# Single Substitutions in a Three-Sided Helical Interface on a Metalloendopeptidase

The target is a metalloendopeptidase from Clupeocephala, and the binder is an 89-residue minibinder.

Target sequence: MEQIILLCVLSTCLSAVHAQKFLLSPKWVPLGYTEPERHKEGTAMDKIIKANEYHASRIIDGTTTLREGDIAVSTGRRSKMCFARSCLWSKSVDGHVYIAYTISPDYTEADVKLIKKGMENIEEGTCVRFVPQTHQRDYVDIQPKSGCWSYLGARGGRQTLSLQNPDCMQVGVISHEFMHALGFVHEQSRFDRDNYITVMWPNIWRDRLRNFEKFKTDSLDLPYDYGSIMHFGMYAYSMDGQPTLVAKNNRNMKLGQASSLSHTDKLKINRLYQCGMKDD

Starting binder sequence: SDDEEQEALLILAAAILAMFEENGLDKDTVEKAMEALKAFIEEVENDIFKEIAESLYDEAKEYEDAGYKNPEDAQEILQYLYRLVRMLN

Modelled complex:
């Protein structure tokens, strides 16, 4: 590593005088950038980022850390996220995918209604059905822990999905976390995302750069969805309010969504779980 | 390590910016910047720092392929470098 630093200095004719000239630069924005109109309410992920700001790079529950801001992974050897079909919830013989759940008694009746509405957004137009846990070994344990987060896909056994009250008690946030539980990462983490959006790396907090990593995901032969409930907003993790993500073909395009699954979000569920739904 | 690669990227970006401010984005200076970026890309292990360097390289390549003629594109390269140096420092 010292050889890389030394090689760069020698091969580029670096001097300390030249390098220091630019550490005091004024504010500047990229050429051709115009400030787009924001979503009035912000995206679901904007709310998650705010709720999680004290946990973005910390270990949760001693052995769990967050990737991409809200995806829980175990530390150590099992820190890799699961993208294989072995991480899917089992499909019943009747064609539905039943997700057993428990809801902490610490939630209010109003909170429970919001959680159920978030589930209904996923159930509508898909083969996914949320059912109260009784005998099932595999289930989602919905808890008011610190922050909004979920494991990716089915882990086997009980798995926590955290919805801090009141910060995560919004239908879009709840549906977003359940999408993680179904096995979906963020949309801008697609391996081909660079064909559709530009990551404005210089505008991102240095210790949040890893939240913009790409994954080898299955696109399910679906187009890039700029309005997905799983897409970061344009200003996610911005160091100074400048955009961190910009659509390539329309620098004023709004990214992400606040409250509901997009049409393409539904198609992703139906293709991944082979629901047999009509694609029209 | 990531800390060492981050410092190397900072030094490289600052050096390129200094060369561009002193000489402008002329053919020789752009080619030197691209050569240094390519060397960094070939050695860096961190995928994000690699992607940052590749983005700079691709912008410089587009500027080169357009014949060093678009001053607005040159200004965009300089501003990207300014913000990159600030973010890494």
């Amino acid at each position: 590593m010292e050889q890389i630093i030394l090689l760069c200095v020698l091969s580029t004719c670096l001097s300390a005088v030249h390098a220091q000239k630019f550490l005091l630069s004024p504010k500047w924005v990229p050429l051709g950038y115009t400030e787009p109109e924001r979503h009035k309410e912000g995206t679901a992920m904007d709310k998650i980022i705010k709720a999680n700001e004290y946990h973005a790079s910390r270990i949760i529950d001693g052995t769990t850390t967050l990737r991409e801001g809200d995806i829980a992974v175990s530390t150590g050897r099992r820190s890799k996220m699961c993208f294989a079909r072995s991480c899917l919830w089992s499909k019943s013989v009747d064609g539905h995918v039943y997700i057993a759940y428990t809801i902490s008694p610490d939630y209010t009746e109003a909170d429970v209604k919001l959680i159920k509405k978030g589930m209904e957004n996923i159930e509508e137009g898909t083969c996914v059905r949320f059912v109260p846990q009784t005998h099932q070994r595999d289930y989602v344990d919905i808890q008011p822990k610190s922050g909004c987060w979920s494991y990716l896909g089915a882990r086997g056994g009980r798995q926590t999905l955290s919805l801090q009250n009141p910060d995560c008690m919004q239908v879009g946030v709840i549906s977003h976390e359940f999408m993680h539980a179904l096995g979906f990462v963020h949309e801008q983490s697609r391996f081909d995302r660079d064909n559709y959006i530009t990551v404005m790396w210089p505008n991102i907090w240095r210790d949040r750069l890893r939240n913009f990593e790409k994954f080898k995901t299955d696109s399910l032969d679906l187009p890039y969805d700029y309005g997905s409930i799983m897409h970061f907003g344009m200003y996610a993790y911005s160091m100074d309010g400048q955009p961190t993500l910009v659509a390539k073909n329309n620098r004023n395009m709004k990214l992400g969504q606040a409250s509901s699954l997009s049409h393409t979000d539904k198609l992703k569920i139906n293709r991944l779980y082979q629901c047999g739904m009509k694609d029209d | 390590s990531d800390d060492e690669e981050q410092e190397a990227l900072l030094i490289l970006a600052a050096a390129i910016l200094a060369m561009f401010e002193e000489n402008g984005l002329d053919k020789d200076t752009v080619e030197k910047a691209m050569e240094a970026l390519k060397a960094f890309i070939e050695e860096v292990e961190n995928d994000i720092f690699k992607e940052i360097a590749e983005s700079l390289y691709d912008e410089a390549k587009e500027y080169e392929d357009a014949g060093y003629k678009n001053p607005e594109d040159a200004q965009e390269i300089l501003q990207y470098l300014y913000r990159l140096v600030r973010m890494l420092n």

All structures and outcomes described here are computational predictions; no binding was measured in an assay.

## The C-terminal end of helix 4

The first design carried the substitution L88E. L88E and predicted binding to the target: direction downward, by a wide margin. In the starting binder, L88 lay near the end of helix 4, where its backbone hydrogen-bonded to target R206. With glutamate there, the model no longer placed the residue reliably. The lost contact does not explain the result by itself, because any residue has a backbone that could make such a bond. The likelier cost was putting a charged side chain where a nonpolar one had been. The starting binder remained the working design.

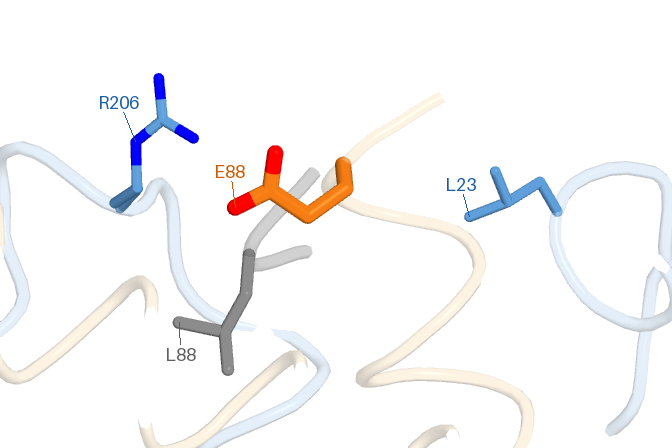
Close-up of L88E laid onto the earlier pose, with the old side chain in gray, the new one in orange and target residues L23 and R206 in blue. The close-ups each come from a single predicted structure, whose polar contacts are dashed; the discussion ignores those that don't recur across predictions.

The next design tested L84N, one helical turn earlier. For binding to the target, L84N was predicted to be detrimental. L84 had rested against target P202, and N84 still did, although the binder's pose shifted. The contact therefore survived while its character changed: asparagine is polar, and it probably offers a proline surface less favorable nonpolar contact than leucine does. The working design was unchanged.

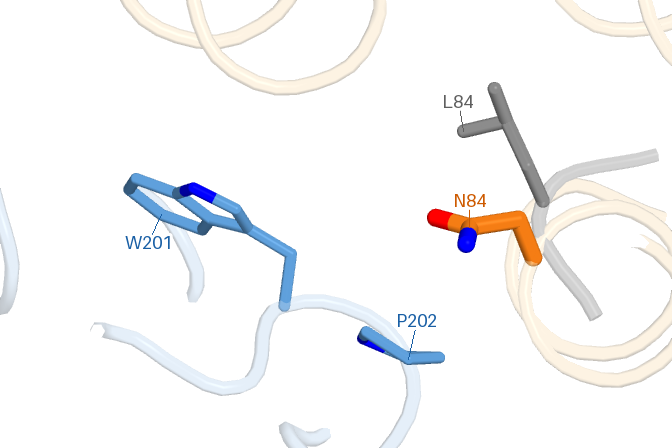
Close-up of L84N, with target residues W201 and P202.

R86E followed, again on the starting binder. Variant R86E behaved as a compromised binder in the prediction. R86 had formed a salt bridge with target D240. E86 made no lasting contact with the target, as might be expected when a positive partner for an aspartate is replaced by a negative one. Lost attraction and new like-charge repulsion would both push in the predicted direction. The substitution was not kept.

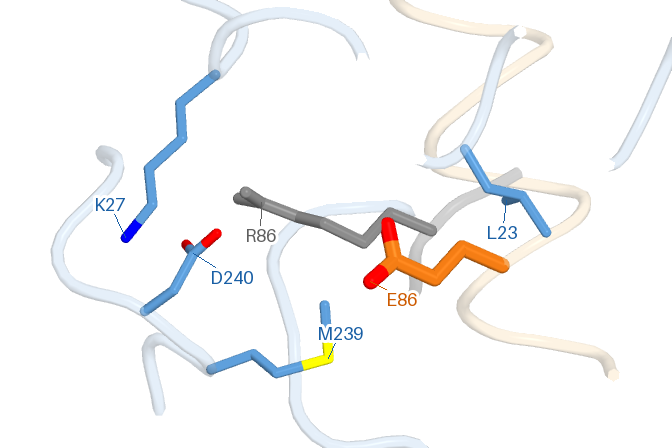
Close-up of R86E, with target residues L23, K27, M239 and D240.

## Helix 2

The next design moved to helix 2 with E43Q. The predicted affinity flag for E43Q was flat. E43 had no lasting contact with the target in the working design, whereas Q43 came to rest against target I4. Replacing a charged side chain with a neutral one of similar size thus added a contact without a predicted gain, perhaps because a polar amide has little to offer an isoleucine. The starting binder was still the working design.

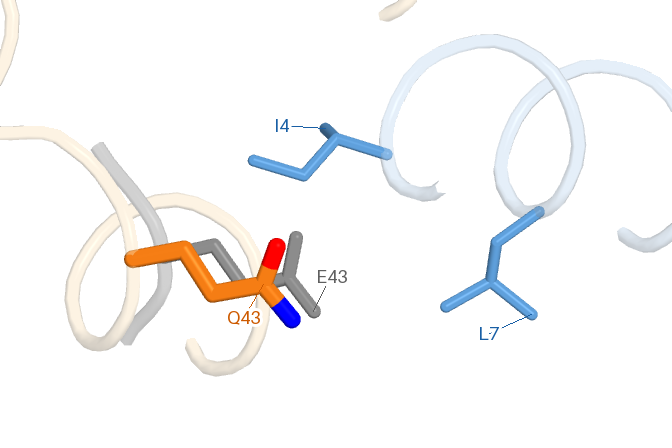
Close-up of E43Q, with target residues I4 and L7.

## The middle of helix 4

Q79E came next, on the face of helix 4 that looks toward the target loop containing W28 and Y33. Q79E and predicted binding to the target: direction none, or close to it. Q79 had packed against W28; E79 packed against Y33 instead, in a shifted pose. Elsewhere, binder L10 gained a contact with target L23, Q75 gained a hydrogen bond to the backbone of L31, and Y82 gained a contact with W28, while E76 lost its contact with L31. These changes may have offset one another, but the contacts do not settle the matter. The substitution was not carried forward.

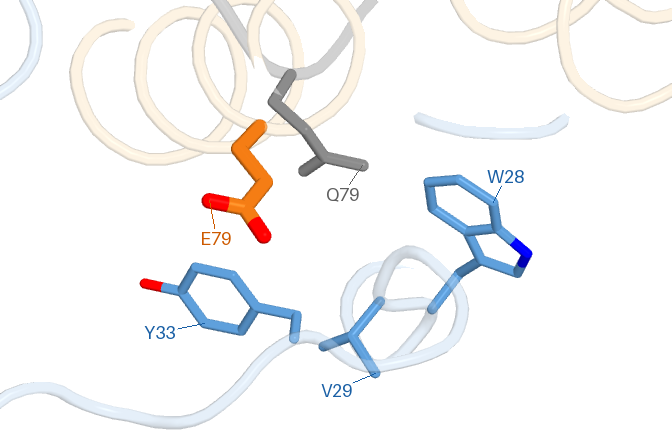
Close-up of Q79E, with target residues W28, V29 and Y33.

The following design replaced the arginine one turn further along the helix: R83W. For binding to the target, R83W was predicted to be strongly detrimental. R83 had joined two polar interactions, a hydrogen bond to target N203 and a salt bridge with D240. W83 had no dependable modelled position. Tryptophan is large and aromatic but uncharged, so it cannot replace the salt bridge with the aspartate, which is a plausible reason for the loss. The working design stayed the same.

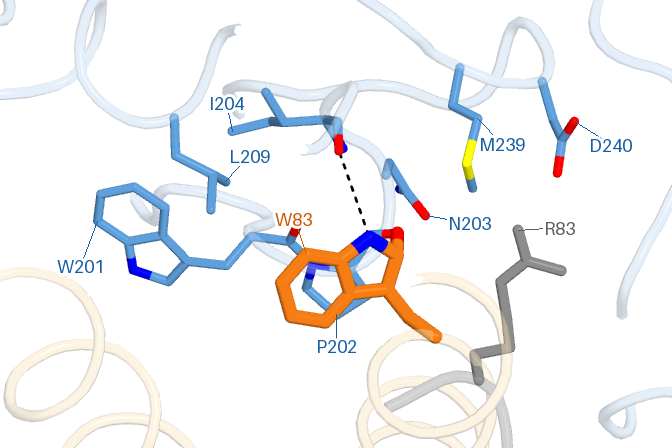
Close-up of R83W, with target residues W201, P202, N203, I204, L209, M239 and D240.

## The face of helix 1

A14V was the next substitution, in the middle of helix 1. Variant A14V behaved as a binder equivalent to the working design in the prediction. The binder's A14 had no lasting target contact, and V14 only grazed the target's own L14. The added bulk was small and met little of the target, which fits the absence of a predicted effect. The starting binder was retained.

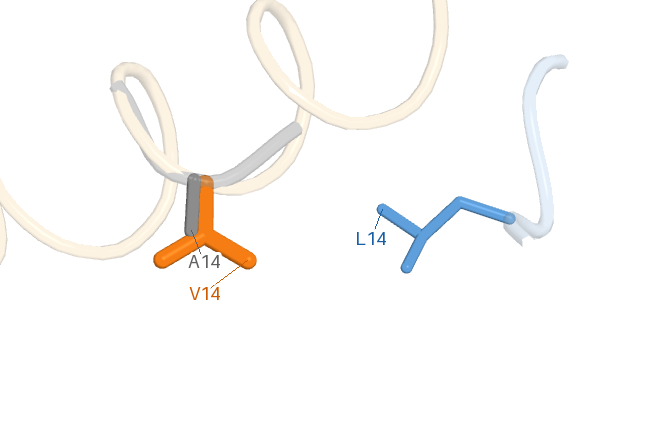
Close-up of A14V with the old binder laid onto the new pose, showing target residue L14.

## Helix 4 beside L31

The next design returned to helix 4 with Q75N. The predicted affinity flag for Q75N was down, and steeply. Q75 had made no lasting contact in the working design, and N75 made only a marginal one with target L31. The larger changes lay elsewhere: the pose shifted, and the binder lost contacts from I48 to R210, from E76 to L31 and from Q79 to W28. Asparagine has the same amide group as glutamine on a shorter side chain, so reduced reach may have contributed, though the local contacts alone do not show why the loss was so large. The substitution was dropped.

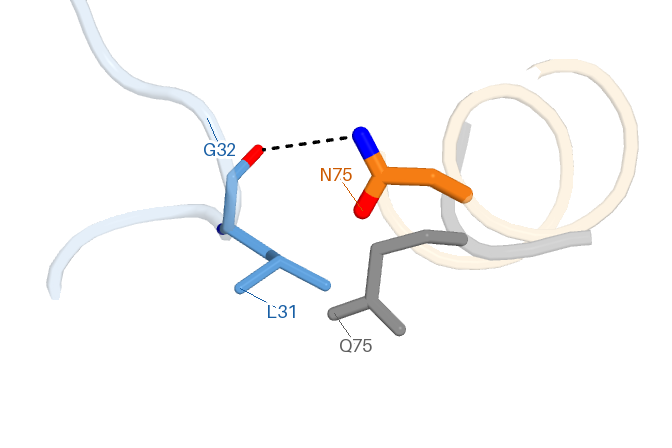
Close-up of Q75N with the old binder laid onto the new pose, showing target residues L31 and G32.

## Helix 1, beside position 14

A15I tested a larger side chain next to position 14. A15I and predicted binding to the target: direction downward, again by a wide margin. Neither A15 nor I15 had a lasting contact with the target. The pose shifted, with Q75 gaining a contact with L31 and Y82 one with W28, while E76 lost L31 and Q79 lost W28. This mixed exchange does not explain a large loss. Isoleucine is much bulkier than alanine, and it may have fitted poorly at this position. The starting binder remained the working design.

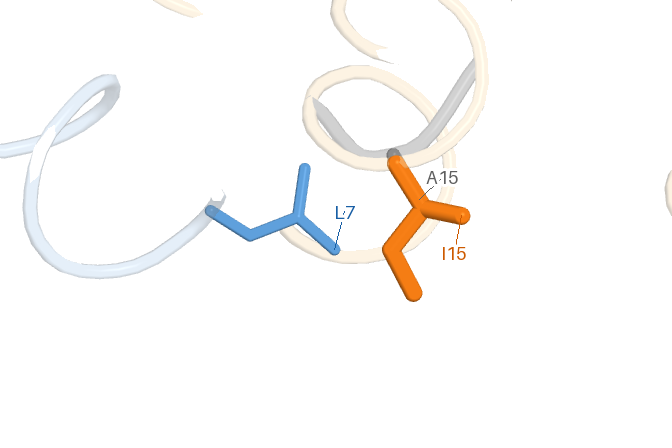
Close-up of A15I with the old binder laid onto the new pose, showing target residue L7.

## Helix 3 against W201

The next design changed a charged residue on helix 3: E51N. For binding to the target, E51N was predicted to be beneficial. E51 had formed salt bridges with target R193 and K214 and packed against W201, but it also sat close to D194, which carries the same charge. N51 kept the contact with W201 and gave up both salt bridges. Relief from the repulsion by D194 may have outweighed their loss. The pose also shifted, however: L10 gained L23, E21 gained W28 and Q75 gained a hydrogen bond to the backbone of L31, while E76 lost L31 and Q79 lost W28. The benefit cannot be assigned to position 51's own contacts alone. E51N was carried forward, and the binder bearing it became the working design.

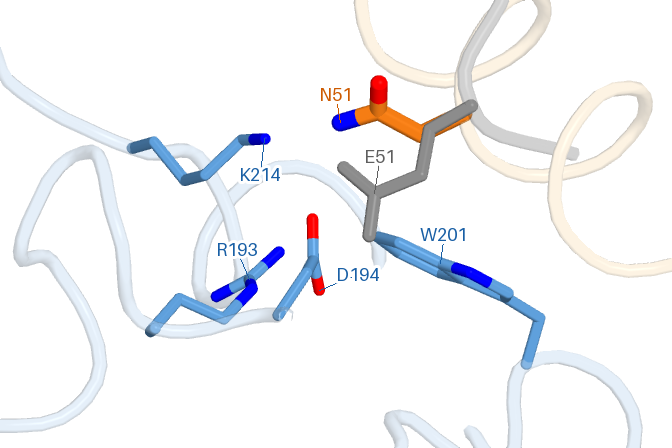
Close-up of E51N, with target residues R193, D194, W201 and K214.

## Helix 4 against Y33

Q79I was then added to the E51N binder. Variant Q79I behaved as an improved binder in the prediction. In this working design Q79 already packed against target Y33, and I79 kept that contact. The one listed change elsewhere was a loss, of packing between R83 and Y33. A nonpolar isoleucine probably suits the aromatic ring of Y33 better than a polar amide does. Q79I was carried forward, so the working design now held both E51N and Q79I.

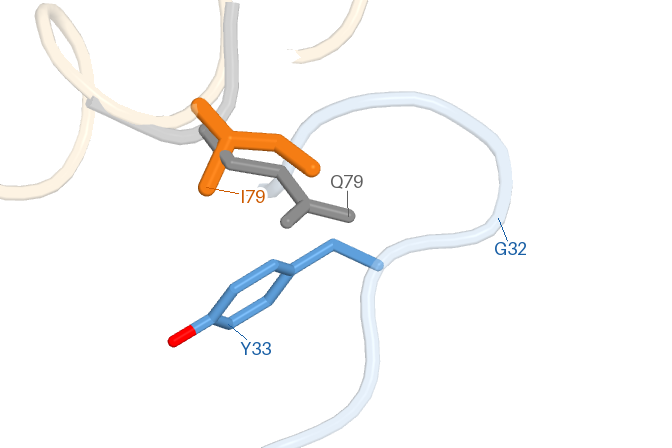
Close-up of Q79I, with target residues G32 and Y33.

R83K revisited the arginine in this new background. The predicted affinity flag for R83K was down. R83 now hydrogen-bonded to target Y33 and N203 and formed salt bridges with E35 and D240. K83 kept the bond to N203 and the bridge to D240 and packed against Y33 and P202, but it lost the hydrogen bond to Y33 and the bridge to E35. Elsewhere, A8 gained I5, E43 gained I4 and I79 gained P30, while Y80 lost M200 and M87 lost P202. Lysine carries the same charge but has fewer hydrogen-bonding groups, so it may be less able to serve several polar partners at once. The working design kept its arginine.

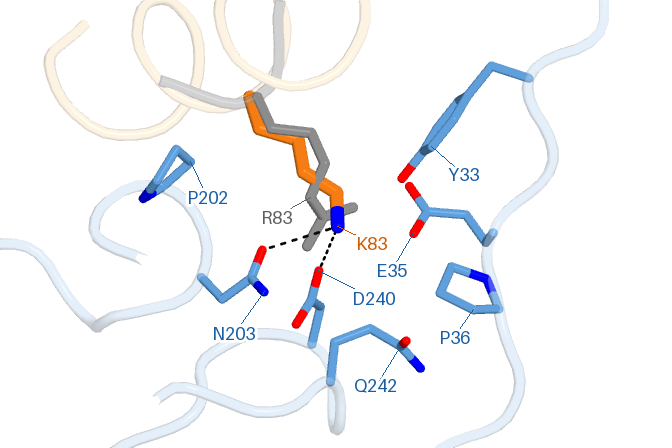
Close-up of R83K, with target residues Y33, E35, P36, P202, N203, D240 and Q242.

## Helix 1 at R206

The next design placed Q6T near the start of helix 1. Q6T and predicted binding to the target: direction downward, by a wide margin. Q6 had packed against target R206, and T6 scarcely reached it. The pose shifted as well, with R83 gaining a contact with Q242 and Y80 losing M200. Threonine is shorter than glutamine, which probably accounts for the weakened contact with R206, if not for the full size of the predicted loss. The substitution was not kept.

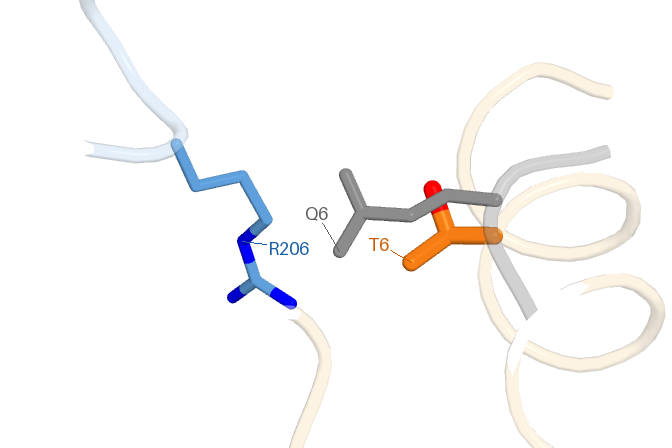
Close-up of Q6T, with target residue R206.

## Helix 3 and helix 1 away from the contact surface

E59N changed a helix 3 residue that did not touch the target. For binding to the target, E59N was predicted to be strongly detrimental. Neither E59 nor N59 had a lasting target contact, yet the pose shifted, Y80 lost its contact with M200 and R83 lost its salt bridge with E35. The effect was therefore indirect, and the contacts do not show how it arose. The working design was unchanged.

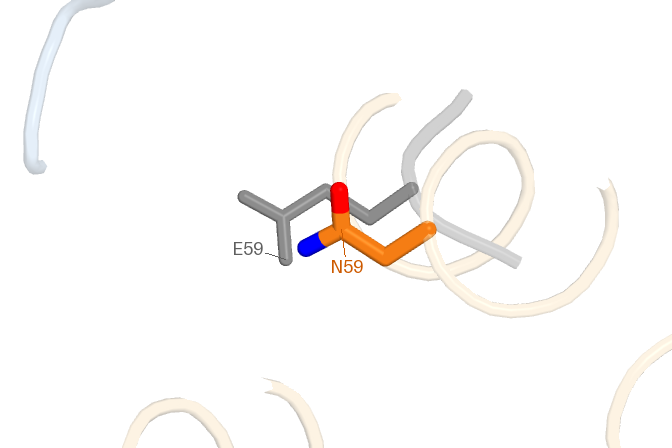
Close-up of E59N, where no target residue is close enough to be drawn.

N23K altered a helix 1 residue that also lay off the contact surface. Variant N23K behaved as a binder equivalent to the working design in the prediction. Neither N23 nor K23 contacted the target, which fits a flat result even though the substitution added a positive charge. It was not carried forward.

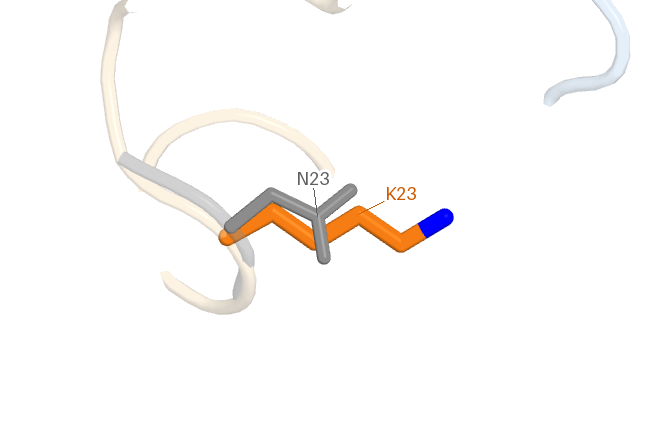
Close-up of N23K, where no target residue is close enough to be drawn.

## The overall best design

The best design was the starting binder with E51N and Q79I, predicted to bind far better than the starting binder.

Best binder sequence: SDDEEQEALLILAAAILAMFEENGLDKDTVEKAMEALKAFIEEVENDIFKNIAESLYDEAKEYEDAGYKNPEDAQEILIYLYRLVRMLN

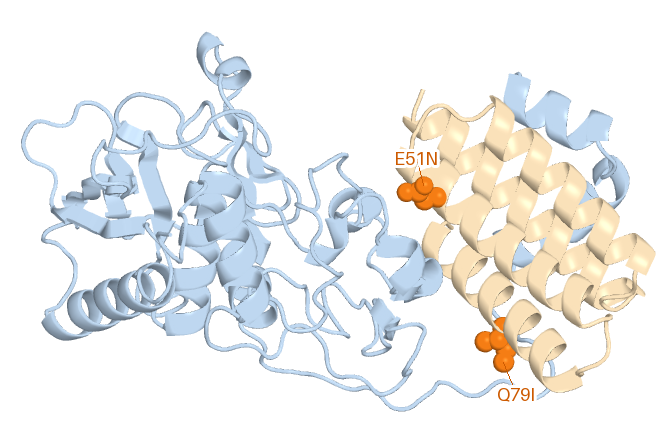
The whole complex of the best design, with the target in pale blue, the binder in pale orange and the side chains that differ from the start as orange spheres.

## What this target wants from a binder

The predictions favor a binder whose helix 4 carries both charge and nonpolar surface. Position 83 calls for arginine, which can serve Y33, N203, E35 and D240 together; lysine was predicted to be worse and tryptophan far worse. Position 86 should stay positive opposite the acidic D240. Position 84 favors a nonpolar side chain against P202, and position 88 favors leucine over glutamate.

Beside Y33, position 79 favors isoleucine over glutamine, while glutamate brought no predicted gain over glutamine in the starting background. At position 75, glutamine is the safer choice: its side chain hydrogen-bonds to the backbone of L31 in the best design, and the shorter asparagine was predicted to be much worse in the starting binder.

On helix 3, position 51 favors neutral asparagine against W201, near target charges of both signs, although the accompanying pose shift leaves the cause uncertain. On helix 1, position 6 favors glutamine, long enough to pack against R206.

Other contacts in the best model, including I48 and I52 against W201 and Y82 against the W28 to Y33 loop, are reasonable to preserve, but they were not tested by substitution.

What to avoid, on these predictions, is acid near D240, shortened side chains at positions 6 and 75, and added bulk at position 15. Contact with the target is also an incomplete guide: E59 touched nothing on the target, yet replacing it with asparagine was predicted to be costly, whereas the single changes tried at positions 14, 23 and 43 made little predicted difference.